Side-chain substitutions in a minibinder against a DUF5071 domain-containing protein

The target is a DUF5071 domain-containing protein from Bacillaceae.

Target sequence: MEHLNNFLPKDKFDIEAVEKIKGLSRAEIISLLPKLLEWIQDINWVIAPKIAELLLEYPNEIIPHIRKVFENEDDIWKFWCLDVLVKHLPSVSR

Starting binder sequence: SPKSFEEIFEEAVEEVLKMFDVDEKFLNAAKDALKKLFEKVKAGKHVGFREFVEEYKEELAKKLGRPLTSVEIVALAKLAQLVTQAVNQ

This is the structural model for those sequences.
């Protein structure tokens, strides 16, 4: 699990890392979800829309991690999670 | 056809007022910073919305004579998104 952190994007422009993550197994991607969610902190970062698309492929699995964001003091991160993830989730997944 | 900054700003304000409890003093204080964002995006520059807020939040706080509220911080990020989207469309 911790060795999978080497697949995480290195910066807000690292589109190649996002494409490599898509090639991982479902279990491997699920283990990375909490770290991937950090890239939703600014949806204008180049990789953020692609990461949001990836996260929405795991609608049930991202919910616990989004809830942890809401325990945070970062109001902008909370808002982007609502705006680009939660409102696009199936109603039963919320 | 391209919209002026004034048109984009008025439309962004309308949308933000539906979502956030912010007042005219805040919106008027934010206008100059949003004009600078508009010009940067028109010039093809990439500006993150969180980065925009971090860059201007102290300037706005000085104009208002107080720190920005949490609602105002989020509203400012939303205004940045709306202005940027309007320029890129």
């Amino acid at each position: 699990m911790e060795h999978l952190n080497n697949f995480l994007p290195k910066d807000k422009f690292d589109i190649e890392a996002v494409e490599k993550i898509k090639g991982l197994s479902r279990a491997e991607i699920i283990s990375l979800l909490p770290k991937l969610l950090e890239w939703i902190q600014d949806i204008n970062w180049v990789i953020a829309p692609k990461i949001a698309e990836l996260l929405l492929e795991y609608p049930n699995e991202i919910i616990p991690h989004i809830r942890k964001v809401f325990e945070n003091e970062d109001d902008i991160w909370k808002f982007w999670c609502l705006d680009v993830l939660v409102k696009h989730l199936p109603s039963v997944s919320r | 056809s391209p919209k002026s900054f004034e048109e984009i700003f008025e439309e962004a304000v309308e949308e933000v007022l539906k979502m956030f409890d912010v007042d005219e003093k805040f919106l008027n204080a934010a206008k100059d910073a949003l004009k600078k964002l508009f010009e940067k995006v028109k010039a093809g520059k990439h500006v993150g919305f969180r980065e925009f807020v971090e860059e201007y939040k102290e300037e706005l706080a000085k104009k208002l004579g107080r720190p920005l509220t949490s609602v105002e911080i989020v509203a400012l990020a939303k205004l940045a998104q709306l202005v940027t989207q309007a320029v890129n469309q």

All structures here are computed rather than measured, and the effect of each substitution is inferred from those predictions.

1. The first variant carries R50L, in helix 3 of the binder. In the starting design, which serves as the reference, R50 forms a salt bridge with target D74, hydrogen-bonds to the backbone of target Q41 and lies against target Q41, D42 and I76. Its own backbone bonds to target D42. With R50L on the binder, predicted binding falls far below the reference, which is retained. The variant has no reliably placed complex, so its contacts cannot be described. A likely explanation is that leucine brings a purely nonpolar side chain to a site lined with carboxylates and backbone groups that need hydrogen-bonding partners.

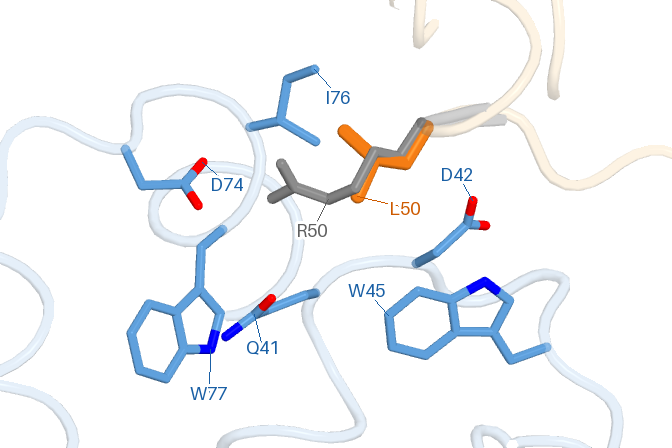
R50L, overlaid on the earlier design's pose, near target Q41, D42, D74 and I76, with the old side chain gray, the new one orange and target residues blue. Each close-up shows one of several predicted models, with close polar atoms joined by dashes; the discussion ignores those that don't recur across predictions.

2. Q81E alters a glutamine in binder helix 4 that rests against target W80. Once the substitution is made, the binder is predicted to hold the target about as before, and the reference stands. Glutamate keeps the tryptophan contact but puts a negative charge near target D83. The two side chains are almost identical in shape, which suggests that packing matters more here than this modest electrostatic mismatch.

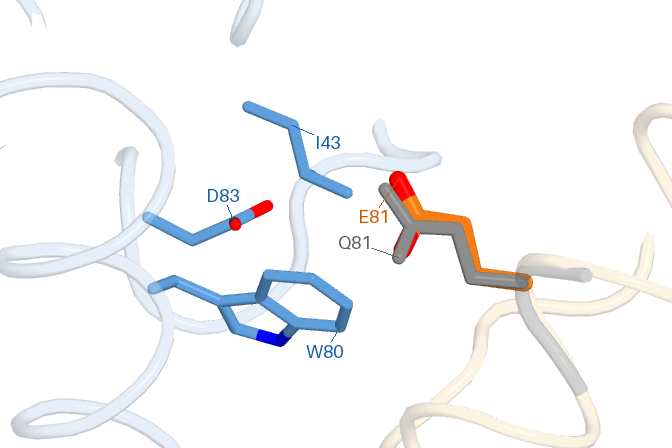
Q81E with target I43, W80 and D83.

3. I73T replaces an isoleucine in binder helix 4 that touches target I76. According to the prediction, the variant binds better than the reference, and it becomes the new reference. Threonine still touches I76, so the contacts alone do not explain the gain. It keeps the branched shape of isoleucine while being smaller and more polar, which may suit a spot where the target's nonpolar I76 adjoins its acidic D75.

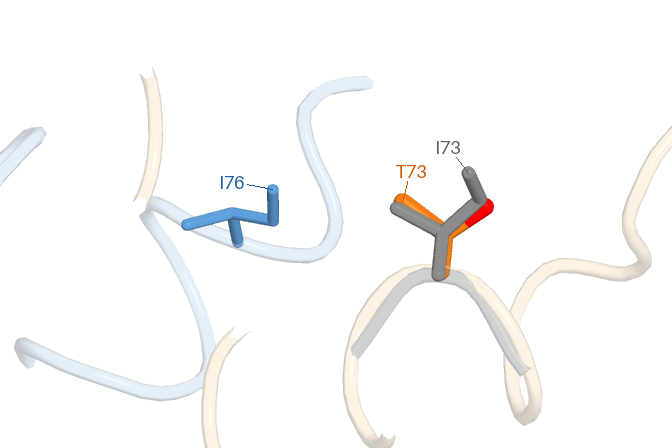
I73T with target I76.

4. G48D adds a side chain in the binder loop before helix 3, where glycine only grazes target D42 and N44. The variant is expected to show stronger binding than the reference and is carried forward. The new aspartate lies against target K12, forms a salt bridge with it and hydrogen-bonds to target W45, although it also approaches the like charge of target D42. Binder E51 gives up these same polar interactions, both favorable and unfavorable. The salt bridge has therefore changed hands, and the gain may mean that a short acid in the loop is better placed to make it than a longer one on the helix.

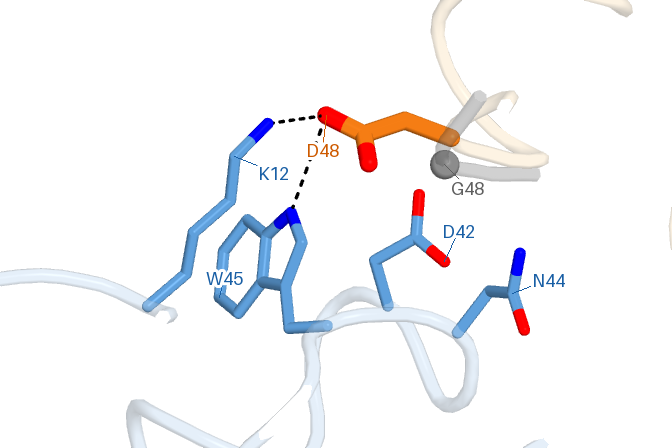
G48D with target K12, D42, N44 and W45.

5. E54K reverses a charge in binder helix 3, at a position with no lasting contact with the target. Per the model, the substitution probably raises affinity, and the variant becomes the reference. Lysine makes no lasting contact either. Meanwhile binder H46 loses its hydrogen bond to the backbone of target N44, and binder R50 loses touch with target I76, so the contacts do not account for the improvement. One possibility is a longer-range effect, since the helix faces a surface that includes the target's acidic D42 and D74.

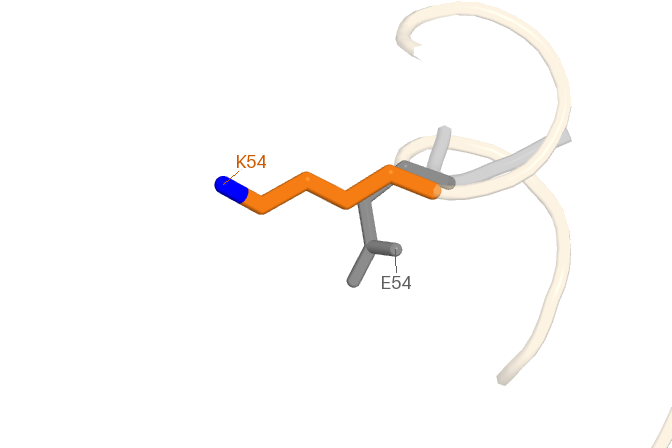
E54K, with no target residue near enough to be drawn.

6. R50Y and V53F together place aromatic rings on binder helix 3. In the reference, R50 engages target Q41, D42 and D74, while V53 leans on target I76. The model estimates that the pair greatly diminishes binding, and neither is kept. Tyrosine retains the backbone bond to D42 and hydrogen-bonds to D74, but the salt bridge and the Q41 contacts disappear. Both rings touch I76, and binder H46 now meets target F13. Extra bulk around I76 may disturb the fit, although the loss cannot be assigned to either substitution alone.

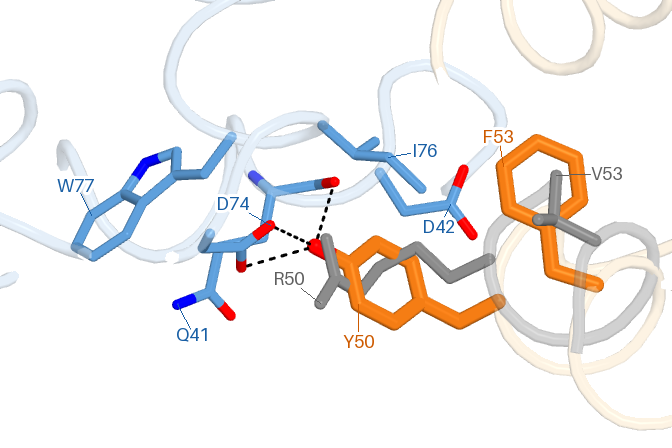
R50Y and V53F with target Q41, D42, D74 and I76.

7. E14K reverses a charge in binder helix 1, where the glutamate has no persistent target contact. With this substitution, predicted binding stays about level with the reference, so E14 remains. The lysine also stays clear of the target. Because the same exchange helps at position 54, that benefit seems to depend on location rather than simply on a more positive binder.

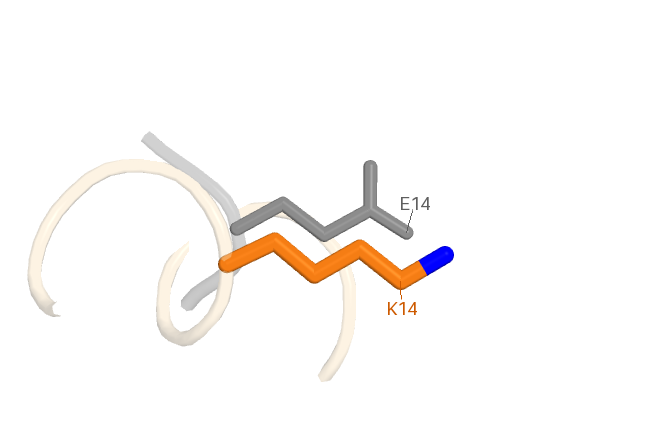
E14K, with no target residue in drawing range.

8. R50Q exchanges the binder arginine that bridges to target D74 and contacts target Q41 and D42. With glutamine in its place, the binder is predicted to bind much as before, and the reference is unchanged. Q50 keeps the backbone bond and packing with D42 but loses the interactions with Q41 and D74, while binder V74 gains a contact with target I76. The salt bridge thus appears dispensable. Unlike leucine, glutamine remains able to hydrogen-bond, which may be why it is tolerated.

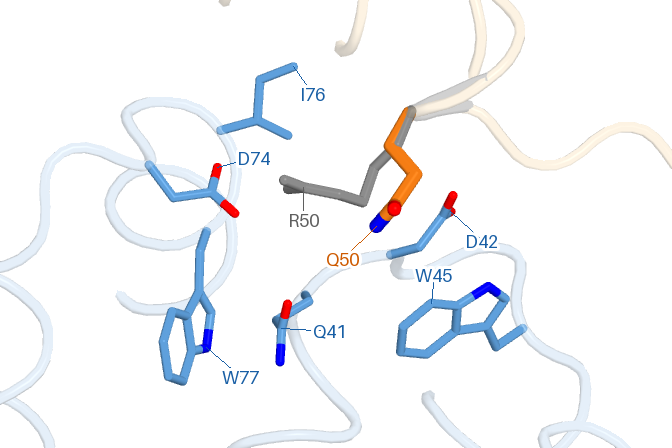
R50Q with target Q41, D42, D74 and I76.

9. D32S removes a negative charge from binder helix 2, at a residue that does not steadily touch the target. According to the prediction, the variant binds essentially no differently from the reference, and it is set aside. Serine picks up no stable contact, consistent with a position that contributes little to recognition.

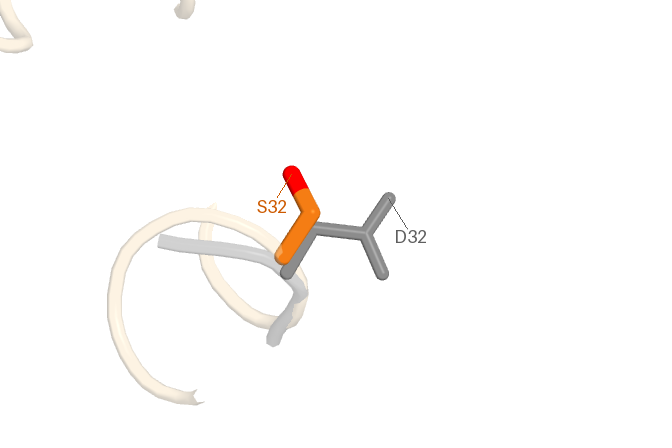
D32S, with no target residue close enough to appear.

10. R50T puts a short, branched residue in place of the binder arginine that reaches target Q41, D42 and D74. The variant will presumably bind on par with the reference, which keeps its arginine. Threonine loses Q41 and D74, but preserves the backbone bond to D42 and adds a side-chain hydrogen bond to it. Binder H46 regains its bond to the backbone of target N44, and binder D48 settles against target W45. Polar side chains of quite different lengths seem able to serve at position 50, with or without a charge.

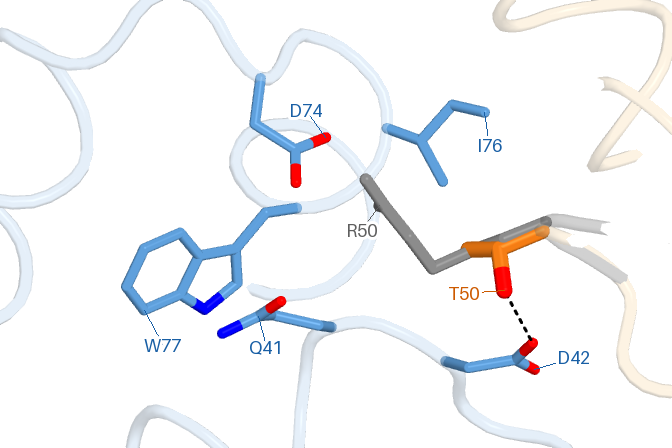
R50T with target Q41, D42, D74 and I76.

11. K78M changes a lysine in binder helix 4 that, in the reference, lies along target F79 and forms a salt bridge with target D83. Per the model, the substitution probably lowers affinity, and lysine is retained. Methionine preserves the contact with F79 but cannot pair with D83. Lysine likely suits the site because it does both jobs, offering a hydrocarbon stem to the ring and a charged tip to the acid.

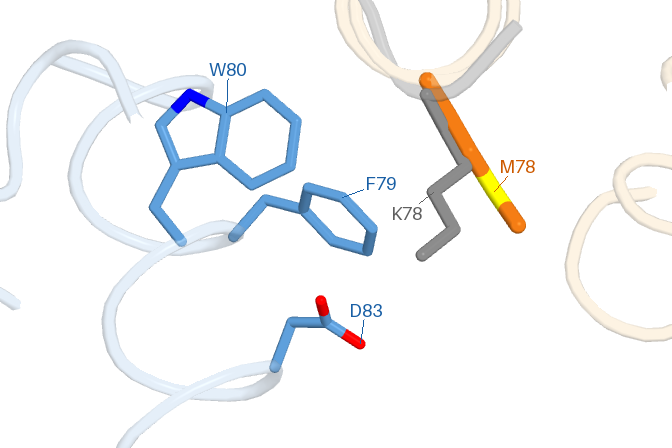
K78M with target F79, W80 and D83.

12. F49Y and V53Q make two nonpolar residues of binder helix 3 more polar. F49 sits against target I43, N44 and W80 and bonds through its backbone to target D42, while V53 contacts target I76. The model estimates that the pair sharply reduces binding, so the reference stands. Tyrosine keeps the phenylalanine's contacts and adds a hydrogen bond to N44, whereas glutamine only brushes I76. Binder H46 regains its bond to the N44 backbone, and binder R50 its contact with I76. Poorer packing at position 53 or the cost of burying a hydroxyl at position 49 could outweigh these additions, but the two effects are not separated.

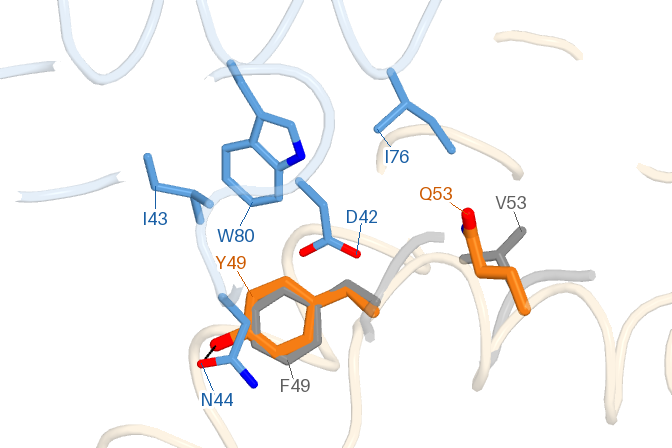
F49Y and V53Q with target D42, I43, N44, I76 and W80.

13. D48M replaces the binder loop aspartate that pairs with target K12 and lies near target D42. With methionine on the binder, predicted binding drops steeply, and the aspartate stays. Methionine touches target K12 and W45, and binder H46 bonds to the backbone of target N44, but the salt bridge is gone. Neither the packing nor relief from the like charge of D42 appears to compensate. Since aspartate also outperforms glycine, its charge is probably what counts here.

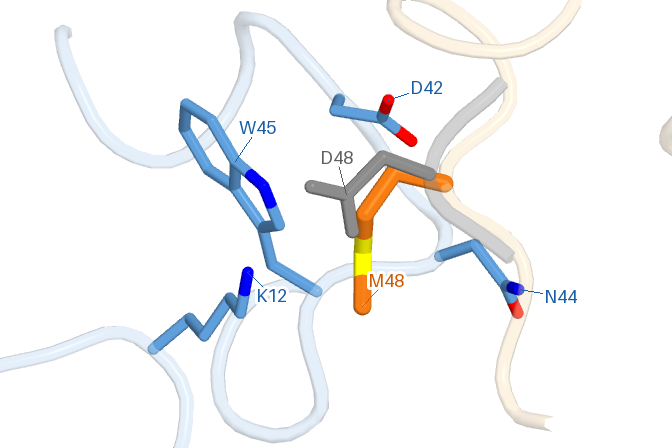
D48M with target K12, D42, N44 and W45.

14. R50Q is now combined with V74A in binder helix 4. In the reference, R50 engages target Q41, D42 and D74, and V74 presses against target D75 and F79. Once both substitutions are made, the binder is predicted to bind more tightly, and this variant becomes the reference. Alanine keeps only the F79 contact, while binder S70 and T73 now pack against D75. Q50 hydrogen-bonds to D74 and the Q41 backbone, keeps its backbone bond to D42, and touches Q41, D42 and I76. Because R50Q alone makes little difference to the same reference, the gain points to V74A, by itself or in concert with the glutamine. The smaller side chain may let helix 4 settle closer to the target.

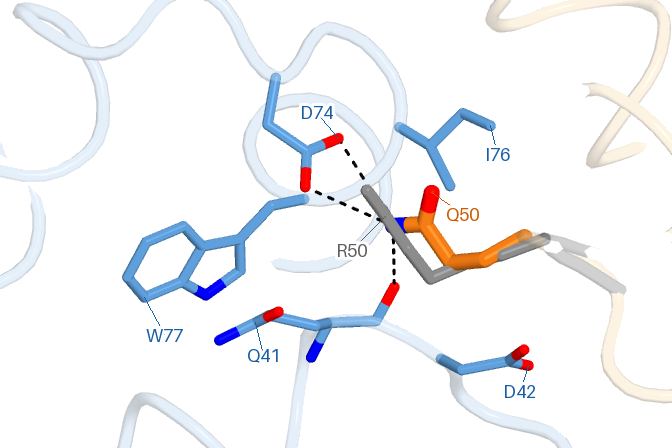
R50Q with target Q41, D42, D74 and I76.

15. T73I restores the original binder residue where threonine now touches target D75 and I76. According to the prediction, the variant binds worse than the reference, and threonine is kept. Isoleucine contacts the same target residues, but binder Q50 loses its hold on target Q41 and its hydrogen bond to target D74. The larger side chain may shift the binder enough to disturb those bonds. Threonine is thus preferred in both backgrounds tested.

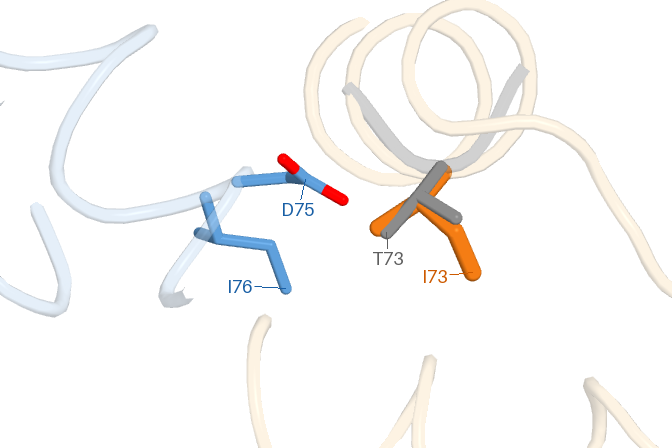
T73I with target D75 and I76.

16. A74E replaces the binder alanine that rests against target F79. The variant is expected to bind far more weakly than the reference and is not adopted. No dependable pose emerges, so the reason must be inferred from the surroundings. Glutamate would bring both bulk and negative charge between the F79 ring and the target's acidic D75, at a site that seems to prefer alanine even to valine.

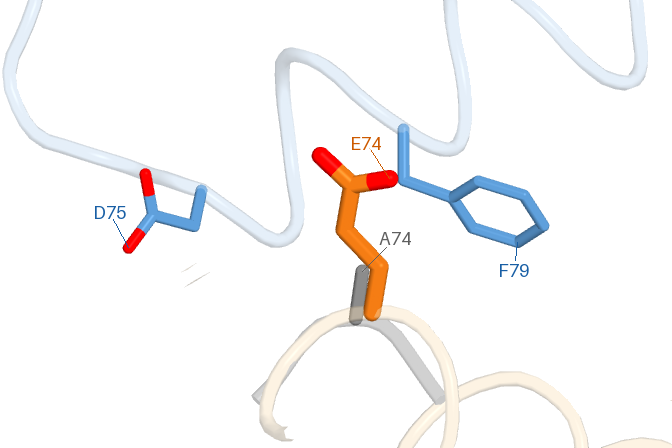
A74E, overlaid on the earlier design's pose, with target D75 and F79.

The best design overall is variant 14, which carries G48D, R50Q, E54K, I73T and V74A. It has a confidently modelled interface and is predicted to bind far better than the starting design.

Final binder sequence: SPKSFEEIFEEAVEEVLKMFDVDEKFLNAAKDALKKLFEKVKAGKHVDFQEFVKEYKEELAKKLGRPLTSVETAALAKLAQLVTQAVNQ

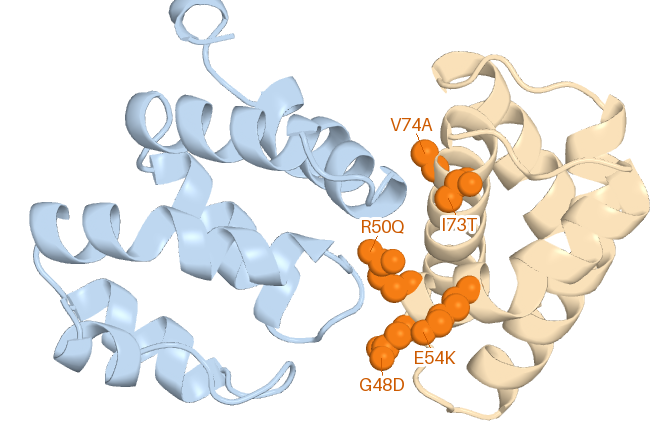
The whole final complex, with the target pale blue, the binder pale orange and the side chains that differ from the start shown as orange spheres.

The predictions favor a binder that covers this target's nonpolar patch with closely fitting side chains and meets the surrounding polar groups selectively. Binder F49 lies against target I43 and W80, V53 against I76, and M19 and F20 against F79, while A77 and Q81 add to the cover of W80. The backbones of binder V47 and F49 bond to target N44 and D42, and binder S70 bonds to target D75. Most of these contacts persist without having been tested individually.

Among the binder positions tested, the predictions favor aspartate at 48 to pair with target K12, and lysine at 78 to span target F79 and D83. Position 50 accepts a polar, nonaromatic side chain, with glutamine serving in the best design. Helix 4 does best with small residues, threonine at 73 and alanine at 74, and lysine is preferred to glutamate at 54 despite making no steady contact. The changes to avoid are methionine in place of either charged partner, leucine at 50, isoleucine at 73 and glutamate at 74, along with the paired aromatics at 50 and 53 and the paired polar substitutions at 49 and 53.